# Minibinder variants against hypoxanthine phosphoribosyltransferase

The target is hypoxanthine phosphoribosyltransferase from the Terrabacteria group.

Target sequence: MLEKDIKKVLISEEEIQSKTIELGKILADEYKDKNPLLLGILRGSVPFLAELVKRMDIQLEMDFMTVSSYHGGTESSGEVKLLLDVATPVTGREIIIVEDIIDTGRTLKYLKELLEHRGATVKIVTLLDKPEGRVVEIDADYTGFTIPNEFVVGFGLDFDNHYRNLPYVGVLKEEVYNK

Starting minibinder sequence: MTDFERFLERAKREMSEALERLIEADPEEAEMQQFNIATDKIEEYLRELRERIRRRGREADSQDDLDLIRLAAELFEFVDEEFERQLREWRRRR

The two are predicted to dock like this:
């Protein structure tokens, strides 16, 4: 049903799995003995975080945050609001923010600065990087795939809260989002 | 039965009920809402977990982290399988 709206598969389910195994090993090596807090941002980061932690064979902790964004996926008012904060204090913690995609970078820059102000050491892993979409200066420390400037959905990524459940990253057909 | 297992059982039941209502109205919309149905339950669990940590006065333990990992995997697998099961039943009736 959803597949009719997909122009092409940009990153297959198998490619995502292989990359997640690779990133998990890299992060496990970098963070052994550090007890990192892997911090996902609801909703889109959930599939990537779930797969990633399975591939990190070290002591780690996991949590989620929720932030609000209004008006077309941008903070049109320039404001990001924290709706669900971390469960425990982060002073002195090693935090890995886990994202599905970095596009504009606004939410990610806000969160990184917030957590660093609270005394955490923060690094960022993203499944997808879309550098042409940046409106602030921010980069991931670990990137799964750098993608072209295409309208992508799936594996947590949405259009109007749809398509998140696709097991791959697909390019959405123009007629779906240019209505 | 643990608090986690009790939550998981309740979440699956409620997700199945939500899918049933959505499929009856519009199967394409139901397919599109699967992720949101599952992540709504993850958020409910996180709020309950924060309340439990507050009552204990301190520490999330390592079991809470393992339960969260299991929860995410279980809910996404369940919602996908349950949608396909209910869609087949809906198609058979029509």
């Amino acid at each position: 049903m959803l597949e009719k709206d997909i122009k092409k598969v940009l990153i297959s389910e198998e490619e995502i799995q292989s990359k997640t195994i690779e990133l998990g090993k890299i992060l496990a090596d970098e963070y052994k003995d550090k007890n990192p807090l892997l911090l996902g941002i609801l909703r889109g980061s959930v599939p990537f975080l779930a797969e990633l932690v399975k591939r990190m064979d070290i002591q780690l902790e996991m949590d989620f945050m929720t932030v609000s964004s209004y008006h077309g996926g941008t903070e049109s008012s320039g404001e990001v609001k924290l709706l669900l904060d971390v469960a425990t204090p982060v002073t002195g913690r090693e935090i890995i923010i886990v994202e599905d995609i970095i596009d504009t970078g606004r939410t990610l820059k806000y969160l990184k600065e917030l957590l660093e102000h609270r005394g955490a050491t923060v690094k960022i892993v993203t499944l997808l990087d879309k550098p042409e979409g940046r409106v602030v200066e921010i980069d991931a420390d670990y990137t799964g795939f750098t993608i072209p400037n295409e309208f992508v959905v799936g594996f947590g990524l949405d259009f109007d809260n749809h398509y998140r459940n696709l097991p791959y990253v697909g390019v959405l057909k123009e007629e779906v989002y240019n209505k | 039965m643990t608090d986690f297992e009790r939550f998981l059982e309740r979440a699956k039941r409620e997700m199945s009920e939500a899918l049933e209502r959505l499929i009856e109205a519009d199967p394409e919309e139901a397919e599109m809402q699967q992720f949101n149905i599952a992540t709504d339950k993850i958020e409910e669990y996180l709020r309950e977990l924060r309340e439990r940590i507050r009552r204990r006065g301190r520490e999330a333990d390592s079991q809470d982290d393992l339960d969260l990992i299991r929860l995410a995997a279980e809910l996404f697998e369940f919602v996908d399988e349950e949608f396909e099961r209910q869609l087949r039943e809906w198609r058979r009736r029509r």

All structures and outcomes are computed rather than measured, so each statement about binding is a prediction from a modelled interface.

## E31K and F35L

The E31K/F35L variant shows reduced predicted binding relative to the starting design, which remains the baseline. In the binder's second helix, E31 lies against target M1 and forms a backbone hydrogen bond with target N165, while F35 nestles among target R43, P47, G156, R164 and N165. The variant has no reliably modelled binding mode. Leucine may underfill the space the ring occupies, but its effect cannot be separated from that of the charge reversal.

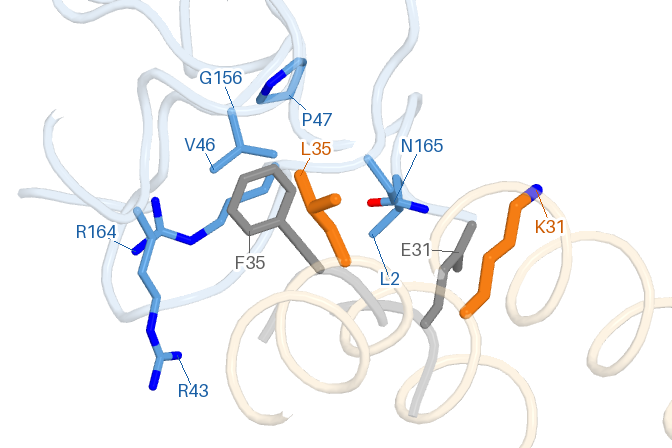
Binder mutations F35L and E31K near target L2, R43, P47, R164 and N165, with old side chains in gray, new ones in orange and target residues in blue. The close-ups each come from a single predicted structure, whose polar contacts are dashed; the text goes by what most predictions agree on, which may be fewer bonds.

## L46P and L87F

For predicted binding, L46P with L87F is strongly detrimental. Binder L46 makes hydrophobic contact with target F64 and L84, whereas binder L87 only grazes target M1. The mutated complex cannot be modelled with confidence. Proline lacks the amide hydrogen that helical hydrogen bonding requires, so distortion of the second helix is a plausible cause, although L87F may contribute.

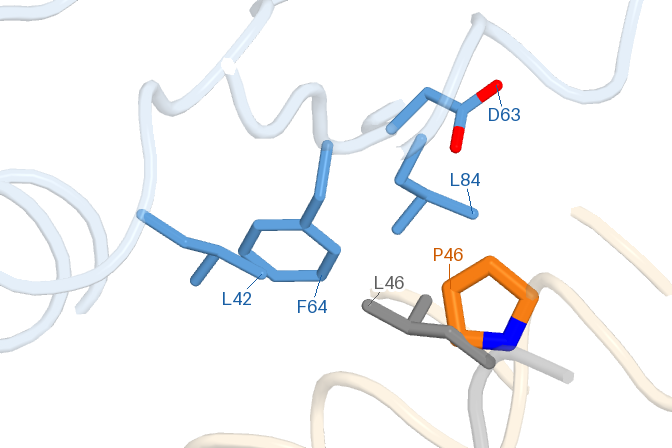
Binder mutation L46P beside target L42, D63, F64 and L84.

## N36D and D40A

The N36D/D40A variant is classified as strongly affinity-reducing in the prediction. In the baseline, binder N36 rests against target R43 and hydrogen-bonds to both that residue and the backbone of target N161. Binder D40 forms a salt bridge with the same arginine. The new contacts are uncertain, but alanine cannot form a salt bridge and aspartate lacks asparagine's side-chain hydrogen-bond donor, so the pair probably disrupts this polar network.

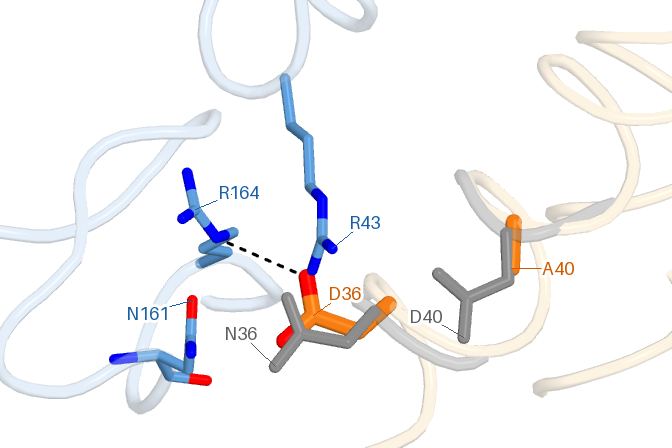
Binder mutations N36D and D40A with target R43, N161 and R164.

## I53L

The I53L variant underperforms the baseline in predicted binding. Binder I53, in the second helix, makes only marginal contact with target A87, and the model gives the variant no dependable placement. The contacts do not explain why such a conservative exchange is unfavorable.

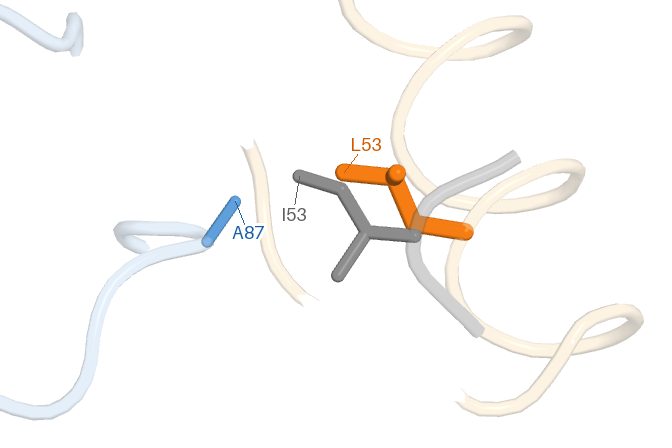
Binder mutation I53L next to target A87.

## N36G

The N36G variant shows greatly reduced predicted binding. Glycine removes the side chain of binder N36, the residue that links target R43 and the backbone of target N161, and no well-defined complex emerges. This single mutation shows that the position matters on its own. The loss may reflect missing hydrogen bonds and packing, glycine's tendency to loosen helices, or both.

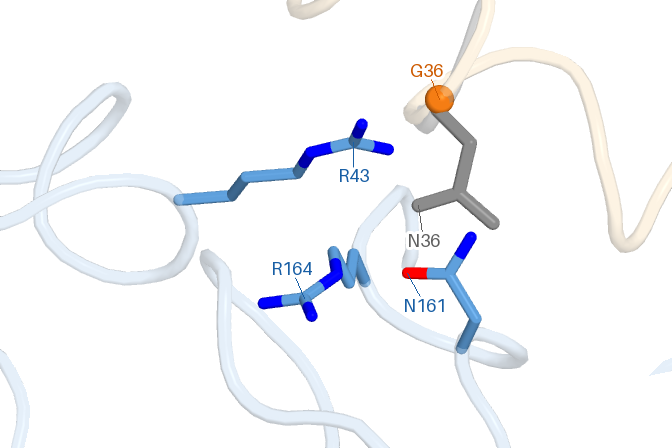
Binder mutation N36G with target R43, N161 and R164.

## I42F and R47K

For binding to the target, I42F with R47K is predicted to be detrimental. Binder I42 has no persistent target contact in the baseline, while binder R47 leans on target L84. Neither replacement can be positioned reliably. Phenylalanine might crowd its neighbors, or lysine might cover the target leucine less well than arginine does; the pair leaves this unresolved.

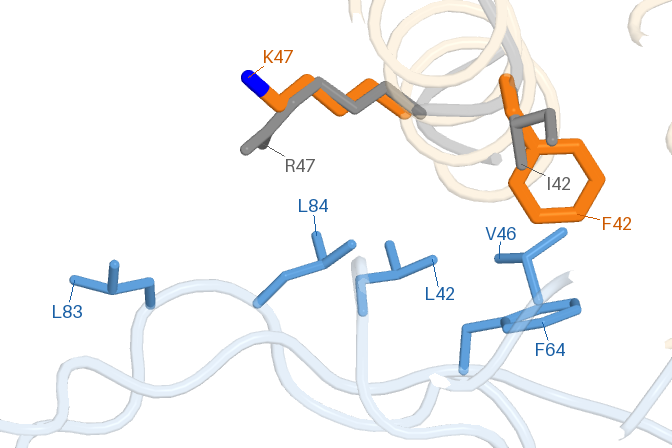
Binder mutations I42F and R47K near target L42, V46, F64, L83 and L84.

## L46D and D65L

The prediction classes L46D/D65L as strongly affinity-reducing. L46D places a carboxylate where binder L46 meets the nonpolar side chains of target F64 and L84. D65L, in the binder's third helix, removes a negative charge close to target E61. The resulting geometry is uncertain, but the cost of burying aspartate could outweigh any relief of charge repulsion.

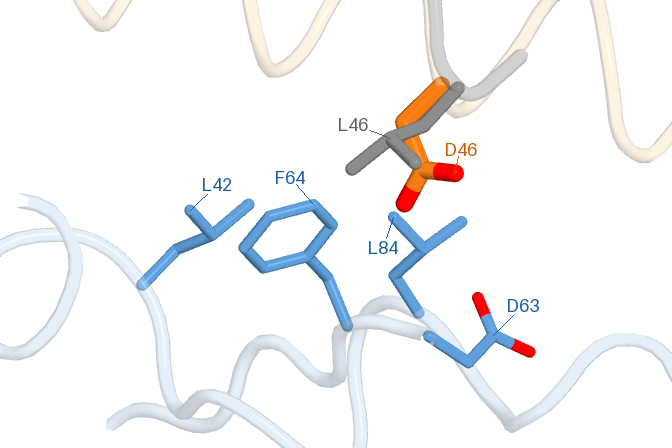
Binder mutation L46D beside target L42, D63, F64 and L84.

## N36L and D65K

Predicted binding of the N36L/D65K variant falls far below the baseline. Lysine at binder position 65 could in principle attract target E61, which aspartate repels. Leucine at binder position 36, however, has no polar side-chain group to offer target R43 or N161. No trustworthy arrangement is obtained, and neither mutation is isolated, although the result fits the sensitivity seen with N36G.

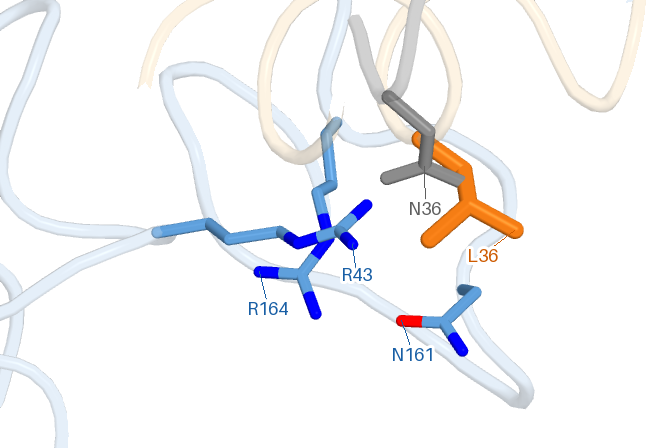
Binder mutation N36L, overlaid on the earlier design's pose, with target R43, N161 and R164.

## F35M and E43D

The F35M/E43D variant shows much weaker predicted binding, leaving the starting design as the baseline. Flexible methionine replaces the ring of binder F35 that sits among target R43, P47, G156, R164 and N165. E43D shortens a binder side chain that only brushes target L42 and T66. The new interface is poorly defined. Loss of aromatic packing would fit both this variant and the one containing F35L, though each carries a second mutation.

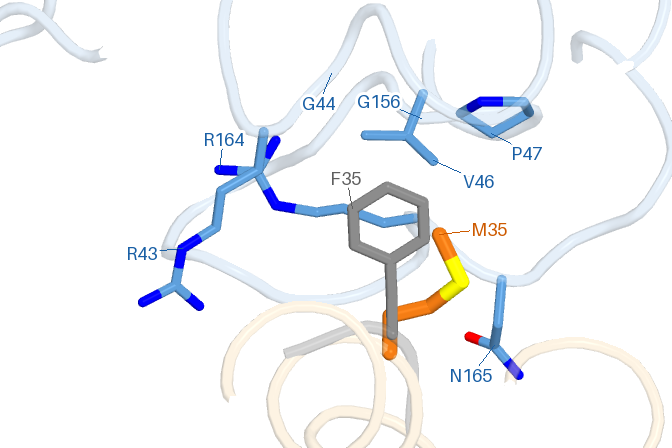
Binder mutation F35M, overlaid on the earlier design's pose, among target R43, P47, G156, R164 and N165.

## D65T and R94Q

For predicted binding, D65T with R94Q is strongly beneficial, and both mutations enter the baseline. Binder T65 keeps the packing against target E61 without bringing a second negative charge to it. Binder position 94, at the chain's end, makes no lasting target contact as either residue. Relief of repulsion is therefore the likelier explanation, although D65T is not tested alone. D65L and D65K also remove this charge, but their partner mutations may mask any benefit.

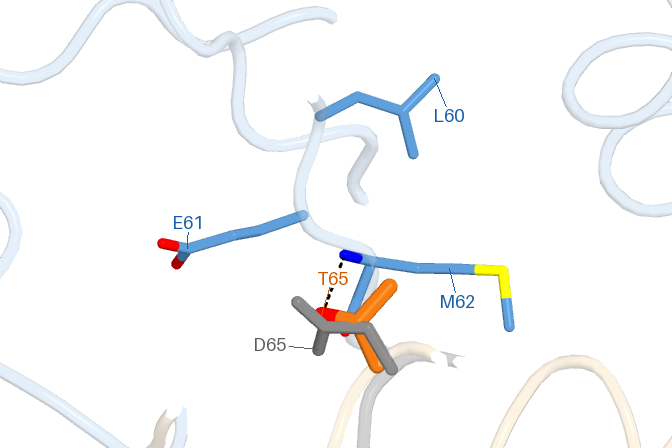
Binder mutation D65T beside target L60, E61 and M62.

## F4L and I42L

The F4L/I42L variant is classified as affinity-enhancing in the prediction and becomes the baseline. Binder I42 only skims target V46 in the preceding design, whereas leucine settles against target F64. A hydrogen bond from binder Q33 to target H162, present in the starting design, also returns. Binder position 4, in the first helix, has no regular target contact before or after. Leucine's shape may reach the hydrophobic surface without the bulk introduced by I42F, but an indirect contribution from F4L cannot be excluded.

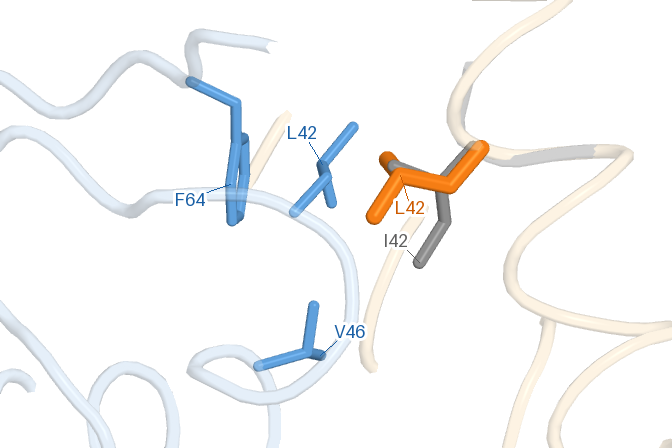
Binder mutation I42L with target L42, V46 and F64.

## F35Y and I53Y

The F35Y/I53Y variant underperforms the baseline in computed binding. Binder Y35 retains the phenylalanine's packing partners and adds a hydrogen bond to the backbone of target R43. Binder Y53 loses isoleucine's faint contact with target A87, and binder L68 no longer meets target F64. The added bond may not repay the cost of removing the hydroxyl from water, or Y53 may disturb helix packing. An extra hydrogen bond does not guarantee a better design.

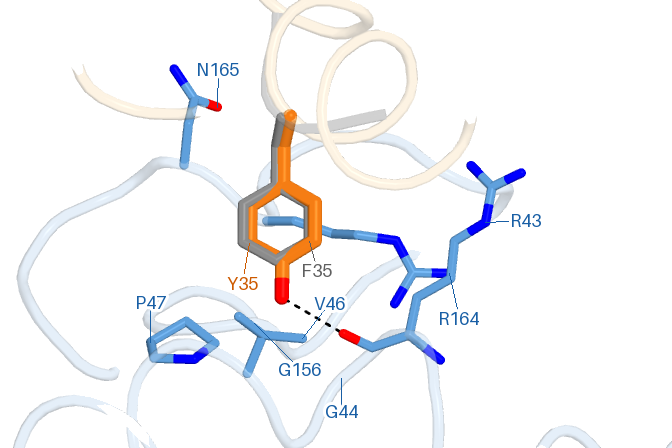
Binder mutation F35Y among target R43, P47, G156, R164 and N165.

## E31G

The E31G variant shows reduced predicted binding and is not retained. In this baseline, binder E31 lies against target M1 and L2. Glycine preserves the backbone hydrogen bond to target N165 but loses that packing. An unfavorable approach between binder E28 and target D5 also disappears, without rescuing the variant. The glutamate side chain probably helps by covering the target's N-terminal residues, and may also support the helix.

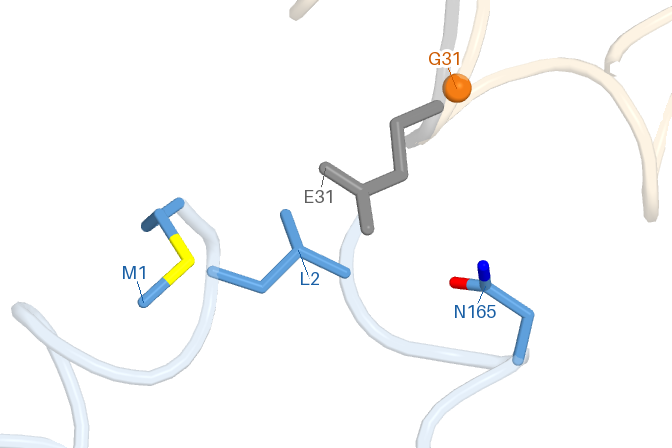
Binder mutation E31G near target M1, L2 and N165.

## A72I

For binding to the target, A72I is predicted to be beneficial, and it joins the baseline. Binder A72, in the third helix, makes no sustained target contact, but isoleucine reaches target M62 and F64. Elsewhere, binder R47 gains a hydrogen bond to the backbone of target L83, and binder I69 meets target V53. Binder Q33 loses its bond to target H162, while binder T65 and L68 lose packing against target M62 and F64, respectively. Better filling of the hydrophobic patch appears to outweigh these losses.

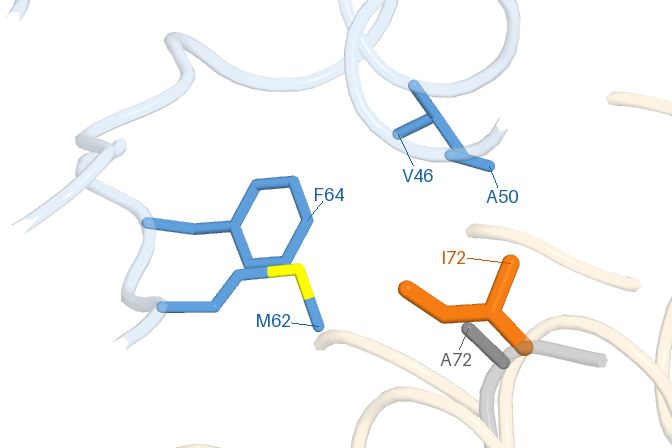
Binder mutation A72I with target V46, A50, M62 and F64.

## E31I

The prediction classes E31I as approximately affinity-neutral, so the baseline keeps glutamate. Binder E31 contacts target M1 and L2, whereas isoleucine contacts only L2. Together with E31G, this suggests that a side chain able to pack here matters more than a negative charge.

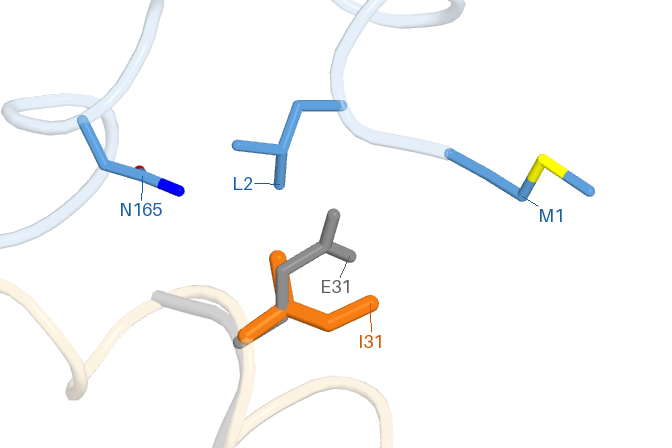
Binder mutation E31I near target M1, L2 and N165.

## F4L, I42L, D65T, A72I and R94Q combined

The best design carries these five mutations. Its predicted binding is far better than that of the starting design, and its interface is modelled with confidence.

Final sequence: MTDLERFLERAKREMSEALERLIEADPEEAEMQQFNIATDKLEEYLRELRERIRRRGREADSQDTLDLIRLIAELFEFVDEEFERQLREWRRRQ

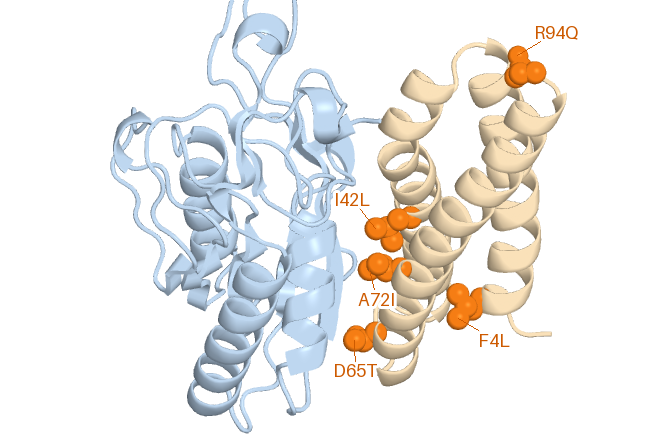
The final complex, with the target in pale blue, the binder in pale orange and side chains that differ from the start as orange spheres.

The predictions favor an interface carried by the binder's second and third helices, with one center around target R43. Here they favor phenylalanine at binder position 35, asparagine at 36 to hydrogen-bond with target R43, N161 and R164, and a retained salt bridge from binder D40. Of these positions, only 36 is tested alone. Nearby, binder position 31 accepts glutamate or isoleucine against target L2.

A second center is the hydrophobic surface around target M62, F64 and L84. The favored design covers it with leucines at binder positions 42 and 46 and isoleucine at 72. At its acidic edge, binder R50 pairs with target D63, and neutral threonine at binder position 65 sits beside target E61.

The predictions argue against glycine at binder positions 31 and 36, and against leucine in place of binder I53 despite its slight contact. On the less direct evidence of paired mutations, they also disfavor replacing binder F35, placing proline or aspartate at binder position 46, and leaving a negative charge next to target E61.